How does a nanobody grip a surface where carboxylates sit among exposed hydrophobic side chains? Covering the greasy groups releases water, but burying a charge is costly unless it finds a partner. A bacterial cold shock domain-containing protein poses this problem.

Target: MARGTIKWFNGDKGYGFIQAENGGRDIFVHRTAVEGLGFNEVLREGELVEYTLRQTPKGPQAVDVERLQDQLL

Starting nanobody: QVQLVESGGGLVQAGGSLRLSCAASGFTNPIVRVAWYRQAPGKEREWVAAIYYIGNEPRYADSVKGRFTISRDNAKNTVYLQMNSLKPEDTAVYYCNVRTRIRPGEFARYWGQGTQVTVSA

Here is the predicted structure of the unmutated complex.
């Protein structure tokens, strides 16, 4: 899995972008790919995530996205 | 030996129910959450539900909220997914995924082999 931080997330549209920790293109994330994202929750700017990278015709996309900051005890 | 044994899949008519089990054994690092994922033919694997061990907090994908219930039996070291009001769209292979904490900020993940759920109209 890869690691990155949420660059921005639009709660009304249900998507945003991840900034990869190793650099490169921003990675698209849809709320449906995010584990543990509850009803009416949004991903926070700067939130640490791990994800699987998938290349698509529209560019890189994150799948199996896991939120880490709430579980780093 | 780490083992994840998934069970409870099968064929059911729309509106029916199934209960999936994920039995975990042989883990030496603490389990921090168990999740269910599913993958239908020709589609990407998607998260369905998770239970986070700190706080014993269940979480659900929007598509299953109100129909599915995740629960945990500490005595049996088993996590269940009760699936009610099943729809043909729920047809998929369901996978258990266990996350353990090796050290702060470092995790290991383990996948089960999957169990088929088929919901006929």
């Amino acid at each position: 899995m890869a690691r990155g931080t949420i660059k921005w997330f639009n709660g009304d549209k249900g998507y945003g972008f991840i900034q990869a920790e190793n650099g490169g293109r921003d990675i698209f994330v849809h709320r449906t790919a995010v584990e543990g994202l509850g009803f009416n929750e949004v991903l926070r700017e700067g939130e640490l995530v791990e994800y699987t990278l998938r290349q698509t015709p529209k560019g890189p996309q994150a799948v199996d996205v896991e939120r880490l900051q709430d579980q780093l005890l | 030996q780490v083992q994840l044994v998934e069970s409870g899949g099968g064929l059911v008519q729309a509106g029916g129910s199934l209960r999936l089990s994920c039995a975990a054994s042989g883990f030496t690092n603490p389990i921090v959450r168990v999740a269910w994922y599913r993958q239908a033919p020709g589609k990407e694997r998607e998260w369905v539900a998770a239970i986070y061990y700190i706080g014993n907090e269940p979480r659900y994908a929007d598509s299953v909220k109100g129909r599915f219930t995740i629960s945990r039996d500490n005595a049996k070291n088993t996590v269940y997914l009760q699936m009610n009001s099943l729809k043909p769209e729920d047809t998929a292979v369901y996978y258990c995924n266990v996350r353990t904490r090796i050290r702060p900020g470092e995790f290991a993940r383990y996948w089960g082999q999957g169990t088929q759920v088929t919901v006929s109209a």

Every effect on binding here is inferred from computed models of the complex, with neither structures nor outcomes measured. Numbering runs sequentially along each chain, without an antibody scheme.

Initially, binder Arg33 and Arg99 form salt bridges with target Glu35 and Glu66, while binder Tyr37 and Tyr52 hydrogen-bond to that same Glu35. Each mutant is compared with the working design, the best so far.

What happens with I54F/R109N, in CDR2 and CDR3?

Prediction: The pair is computed to be strongly unfavorable. Binder Ile54 originally rests on target Leu73, while binder Arg109 lies against target Met1 and pairs with Glu50 and Glu66. The mutant cannot be placed reliably, so its contacts are unknown. Lost charge or added bulk could be responsible.

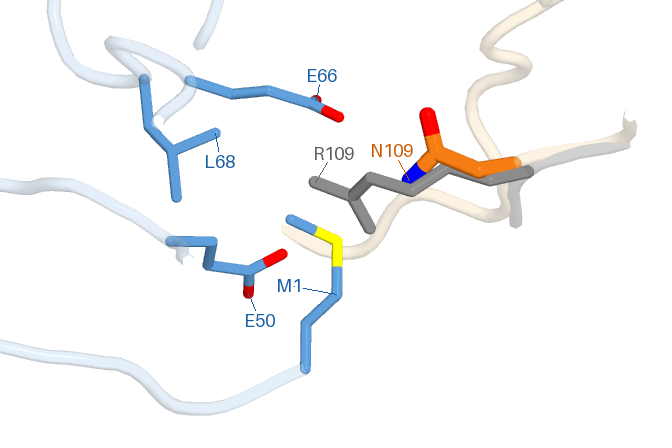
R109N is overlaid on the earlier pose, with the old side chain gray, the new one orange, and target Met1, Glu50, Glu66 and Leu68 blue. Each close-up shows one of several predicted models, with close polar atoms joined by dashes; some don't hold up in repeat predictions, and the text doesn't count them.

How does R33E/Y52F/G105L, touching every CDR, fare?

Prediction: It is computed to be very unfavorable, and its pose is uncertain. Binder Glu33 plausibly repels the glutamates that arginine attracted, and Phe52 lacks tyrosine's hydrogen-bonding hydroxyl. The effect of replacing binder Gly105, whose backbone bonds to target Arg3, cannot be separated out.

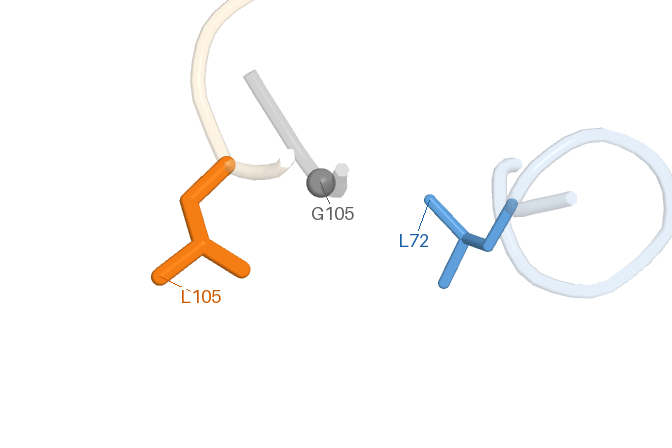
G105L is overlaid on the earlier pose beside target Leu72.

What if two small residues grow, as in A35I/G105T?

Prediction: The computed effect is sharply unfavorable. Binder Ala35, in CDR1, only grazes target Glu35, and binder Gly105 bonds through its backbone. Branched side chains might crowd the site or strain the loop, but no dependable pose confirms either.

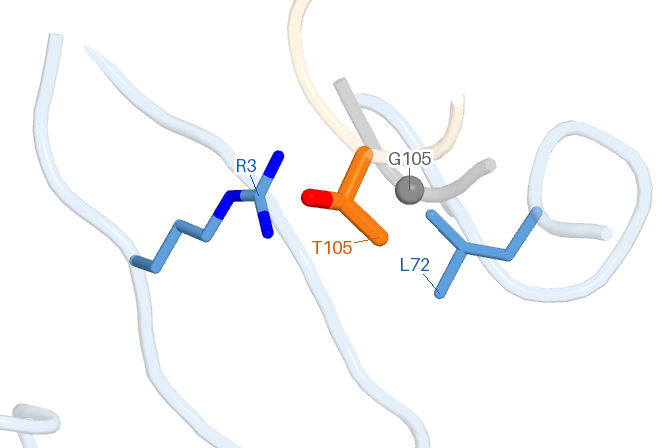
G105T appears with target Arg3 and Leu72.

What does R109Q do alone?

Prediction: This substitution is computed to be highly unfavorable, leaving no trustworthy pose. Glutamine can hydrogen-bond, but it is shorter and neutral, so the salt bridges to target Glu50 and Glu66 probably matter.

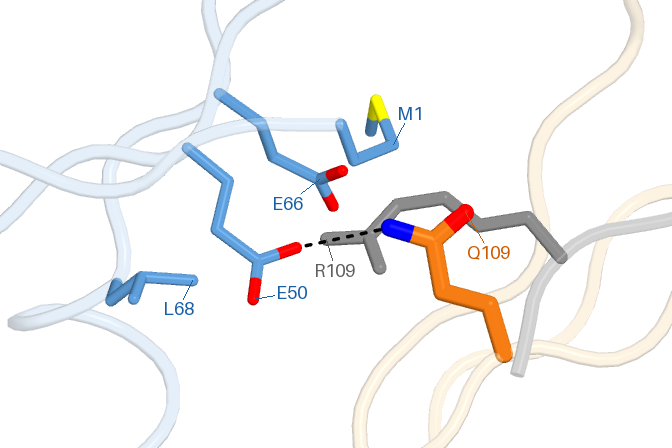
R109Q appears with target Met1, Glu50, Glu66 and Leu68.

And if rings replace arginines, in R59H/R109Y?

Prediction: The combination is computed to be strongly unfavorable. Binder Arg59, in CDR2, originally bonds to the backbone of target Gly36 and pairs with Glu41. The new contacts are unresolved, but histidine and tyrosine, both largely neutral, are unlikely to preserve salt bridges.

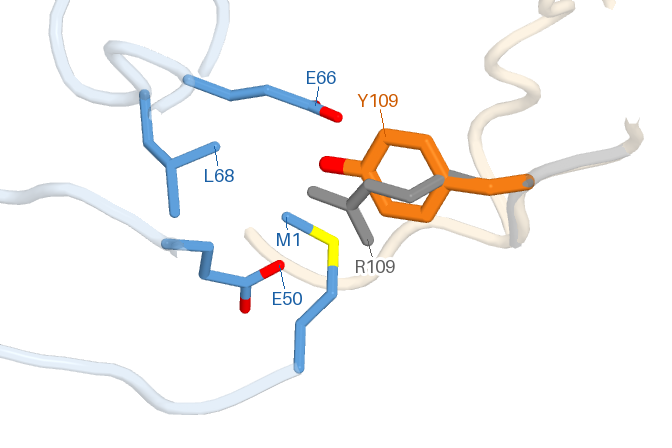
R109Y is overlaid on the earlier pose near target Met1, Glu50, Glu66 and Leu68.

What follows from R99S/R109K in CDR3?

Prediction: A large unfavorable change is computed, without a reliable pose. Serine cannot reproduce binder Arg99's salt bridges and probably misses its hydrogen bond to target Gln71. Lysine keeps the charge at 109, but this pair cannot tell us whether that suffices.

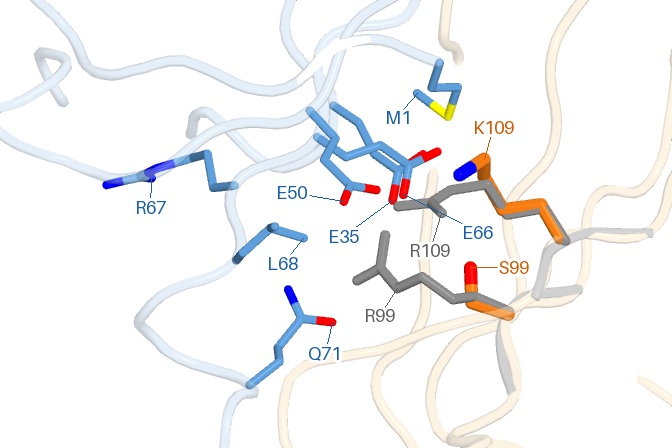
R99S/R109K is overlaid on the earlier pose, with target residues including Glu35, Glu50, Glu66 and Gln71.

Where does R33T/F107I/R109E lead?

Prediction: This mutant is computed to be far less favorable, and its placement is doubtful. It removes one positive charge, reverses another beside target Glu50 and Glu66, and takes away the ring covering target Leu68. Repulsion is a likely contributor.

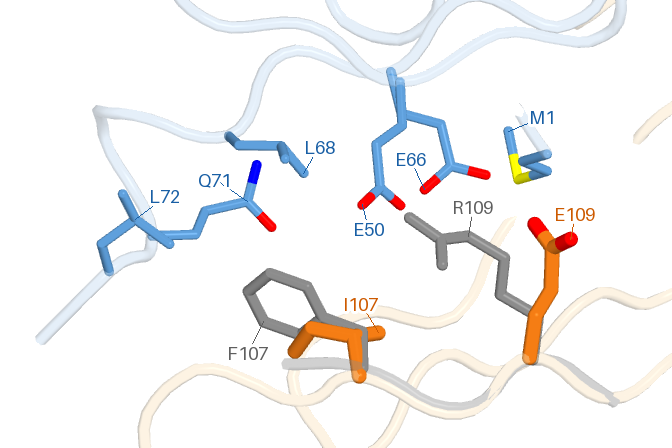
F107I/R109E is overlaid on the earlier pose, with target residues including Glu50, Glu66 and Leu68.

What about R59S/N97D?

Prediction: Together they are computed to be very unfavorable. Serine gives up the salt bridge to target Glu41, and binder position 97, in CDR3, turns acidic where it brushed target Glu66. Either could hurt, though no pose is secure enough to tell.

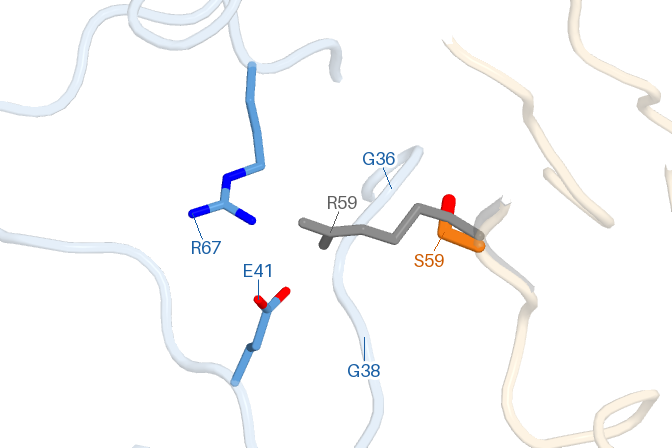
R59S is overlaid on the earlier pose near target Gly36, Gly38, Glu41 and Arg67.

How does the complex respond to G55R/E57Q in CDR2?

Prediction: The pair is computed to be favorable and enters the working design. Neither original residue holds a steady contact; now binder Arg55 skims target Leu73, while binder Gln57 stays clear. These contacts explain little, although a more positive loop may suit the acidic site.

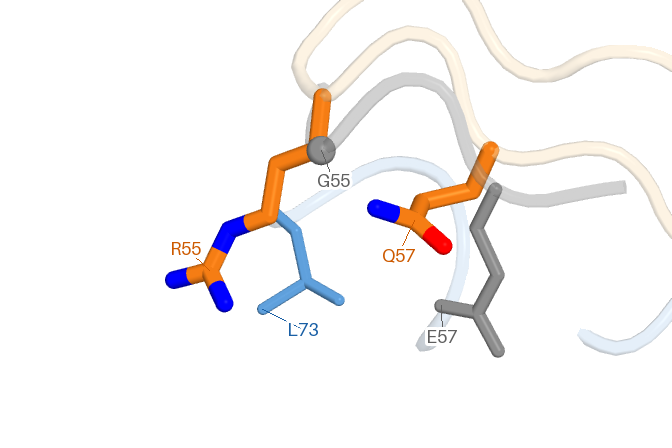
G55R/E57Q appears with target Leu73.

What comes of A50R/F107N?

Prediction: The outcome is computed to be strongly unfavorable. Binder Arg50, in CDR2, presses on target Glu35 and gains a salt bridge to Asp70. However, binder Asn107 gives up the ring's packing on target Leu68 and Gln71, and the hydrogen bonds from binder Tyr52 to target Glu35 and binder Gly105 to target Arg3 vanish. The new ion pair apparently cannot compensate.

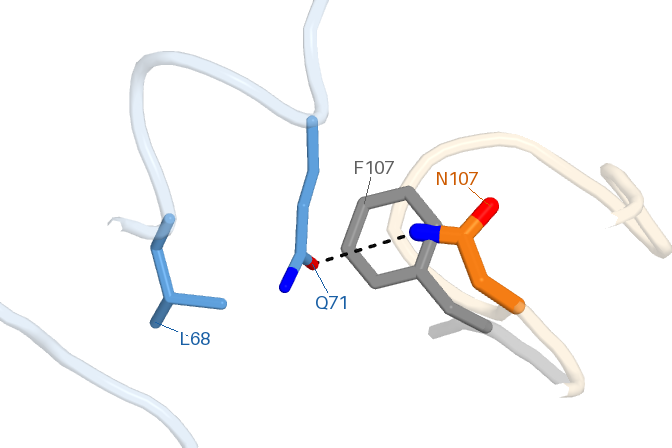
F107N appears with target Leu68 and Gln71.

How does I54V/R55Y compare?

Prediction: It is computed to be unfavorable. The shorter binder Val54 leaves target Leu73 and hardly reaches Gln71, while binder Tyr55 finds no lasting partner. Reduced packing and lost charge may both contribute.

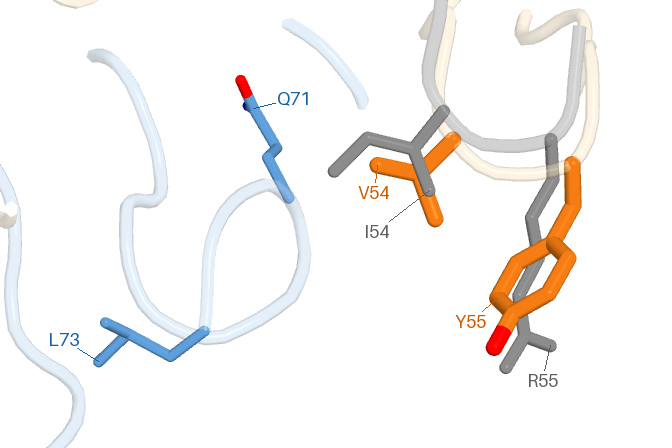
I54V/R55Y appears with target Gln71 and Leu73.

What does G105L do by itself?

Prediction: Leucine is computed to be favorable and is carried forward. The backbone bond to target Arg3 survives, and the side chain now meets target Leu48, plausibly burying more nonpolar surface. This suggests that its companions caused the setback in R33E/Y52F/G105L, although the background has since changed.

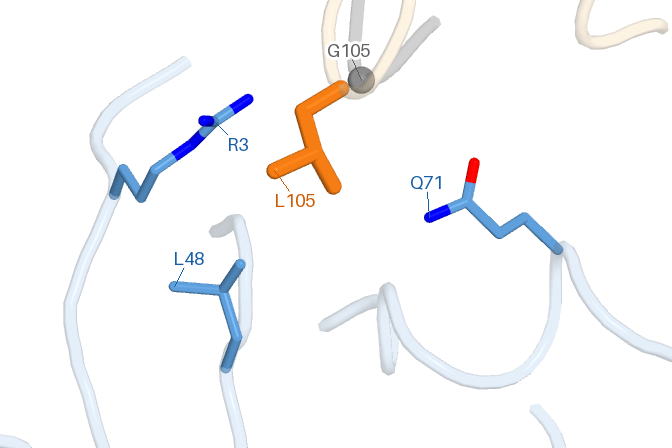
G105L appears with target Arg3, Leu48 and Gln71.

What if R101D reverses a charge in CDR3?

Prediction: The reversal is computed to be highly unfavorable. The binder residue merely trades a glancing contact with target Gln71 for one with Leu73, but binder Tyr52 and Arg55 lose their hold on that leucine. Despite new contacts elsewhere, added negative charge may unsettle the fit.

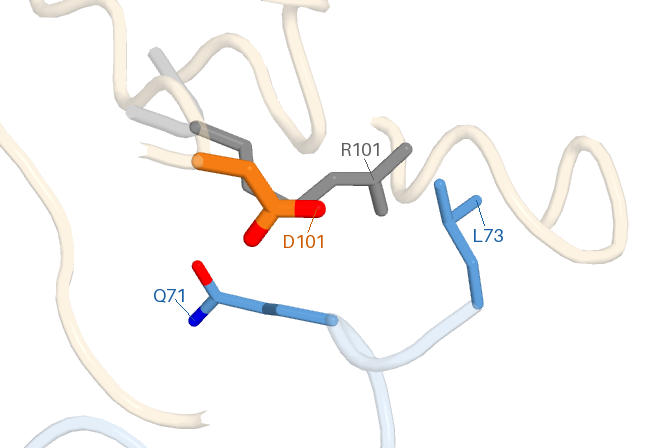
R101D appears with target Gln71 and Leu73.

What results from redistributing rings with Y53N/I54F/L105F?

Prediction: The set is computed to be very unfavorable. Binder Phe54 still covers target Leu73, and binder Phe105 adds target Leu72 to its contacts. Yet binder Asn53 loses a faint touch on Leu73, and binder Tyr52 and Arg55 also release it. CDR2 may be displaced, but no single substitution can be blamed.

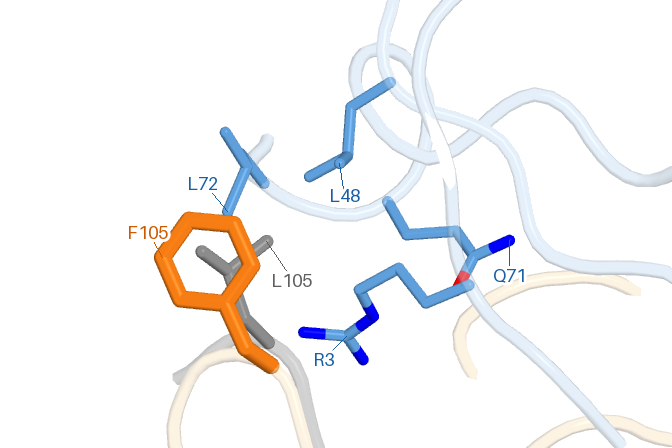
L105F appears with target Arg3, Leu48, Gln71 and Leu72.

And P58I/E106I/A108E, across CDR2 and CDR3?

Prediction: Computed to be favorable, this mutant becomes the working design. None of these positions steadily touches the target, before or after. Elsewhere, binder Trp47 gains packing on target Leu37, and binder Ala50 and Tyr52 on target Glu35, while some contacts with target Asp70 and Leu73 disappear. The benefit seems indirect, perhaps through loop shape.

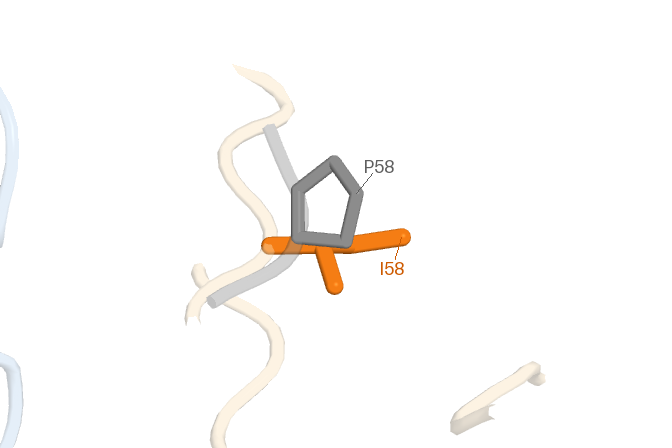
P58I is shown with no target residue near enough to draw.

Does swapping isomers with I102L in CDR3 matter?

Prediction: The swap is computed to be about neutral and is not kept. Neither side chain engages the target steadily. Some packing elsewhere lapses, including binder Trp47 on target Leu37, without evident cost.

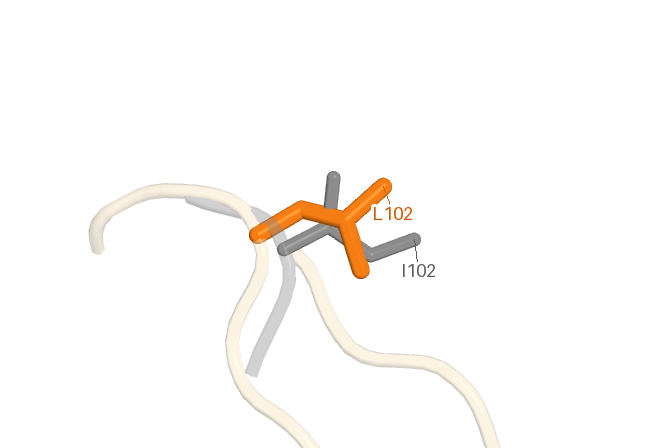
I102L is shown with no target residue near enough to draw.

The best design carries G55R/E57Q/P58I/G105L/E106I/A108E and is computed to be far more favorable than the start, with a confidently modelled interface.

Final nanobody: QVQLVESGGGLVQAGGSLRLSCAASGFTNPIVRVAWYRQAPGKEREWVAAIYYIRNQIRYADSVKGRFTISRDNAKNTVYLQMNSLKPEDTAVYYCNVRTRIRPLIFERYWGQGTQVTVSA

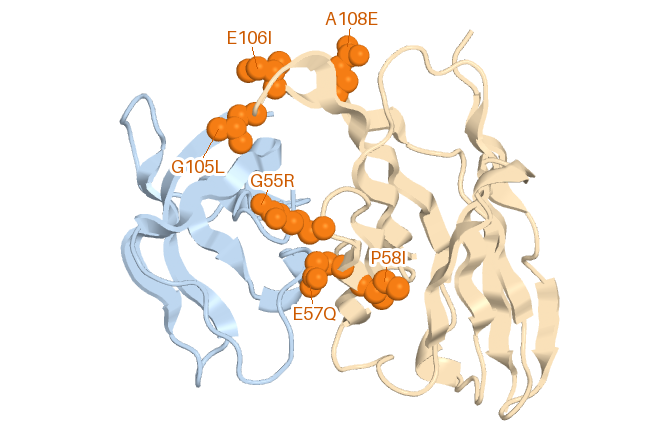
The final complex shows the target pale blue, the binder pale orange, and side chains differing from the start as orange spheres.

So what does this target want? The predictions favor arginines facing its acids: binder Arg33 and Arg99 at target Glu66, Arg33 also at Glu35, and Arg109 at Glu50 and Glu66. Of these, only Arg109 is tested alone. Around target Glu35, the models retain hydrogen bonds from binder Tyr37 and Tyr52 and packing from Trp47 and the small Ala50.

They also favor hydrophobic side chains at binder positions 54, 105 and 107, which in the final model gather on target Leu73, while binder Arg55 now pairs with target Asp70 and binder Leu105 keeps its backbone bond to target Arg3. They argue against neutralizing Arg109, putting an acid at 101, and probably trimming the hydrophobic contacts. Negative charge appears tolerable where it stays clear of the target, as at binder Glu108.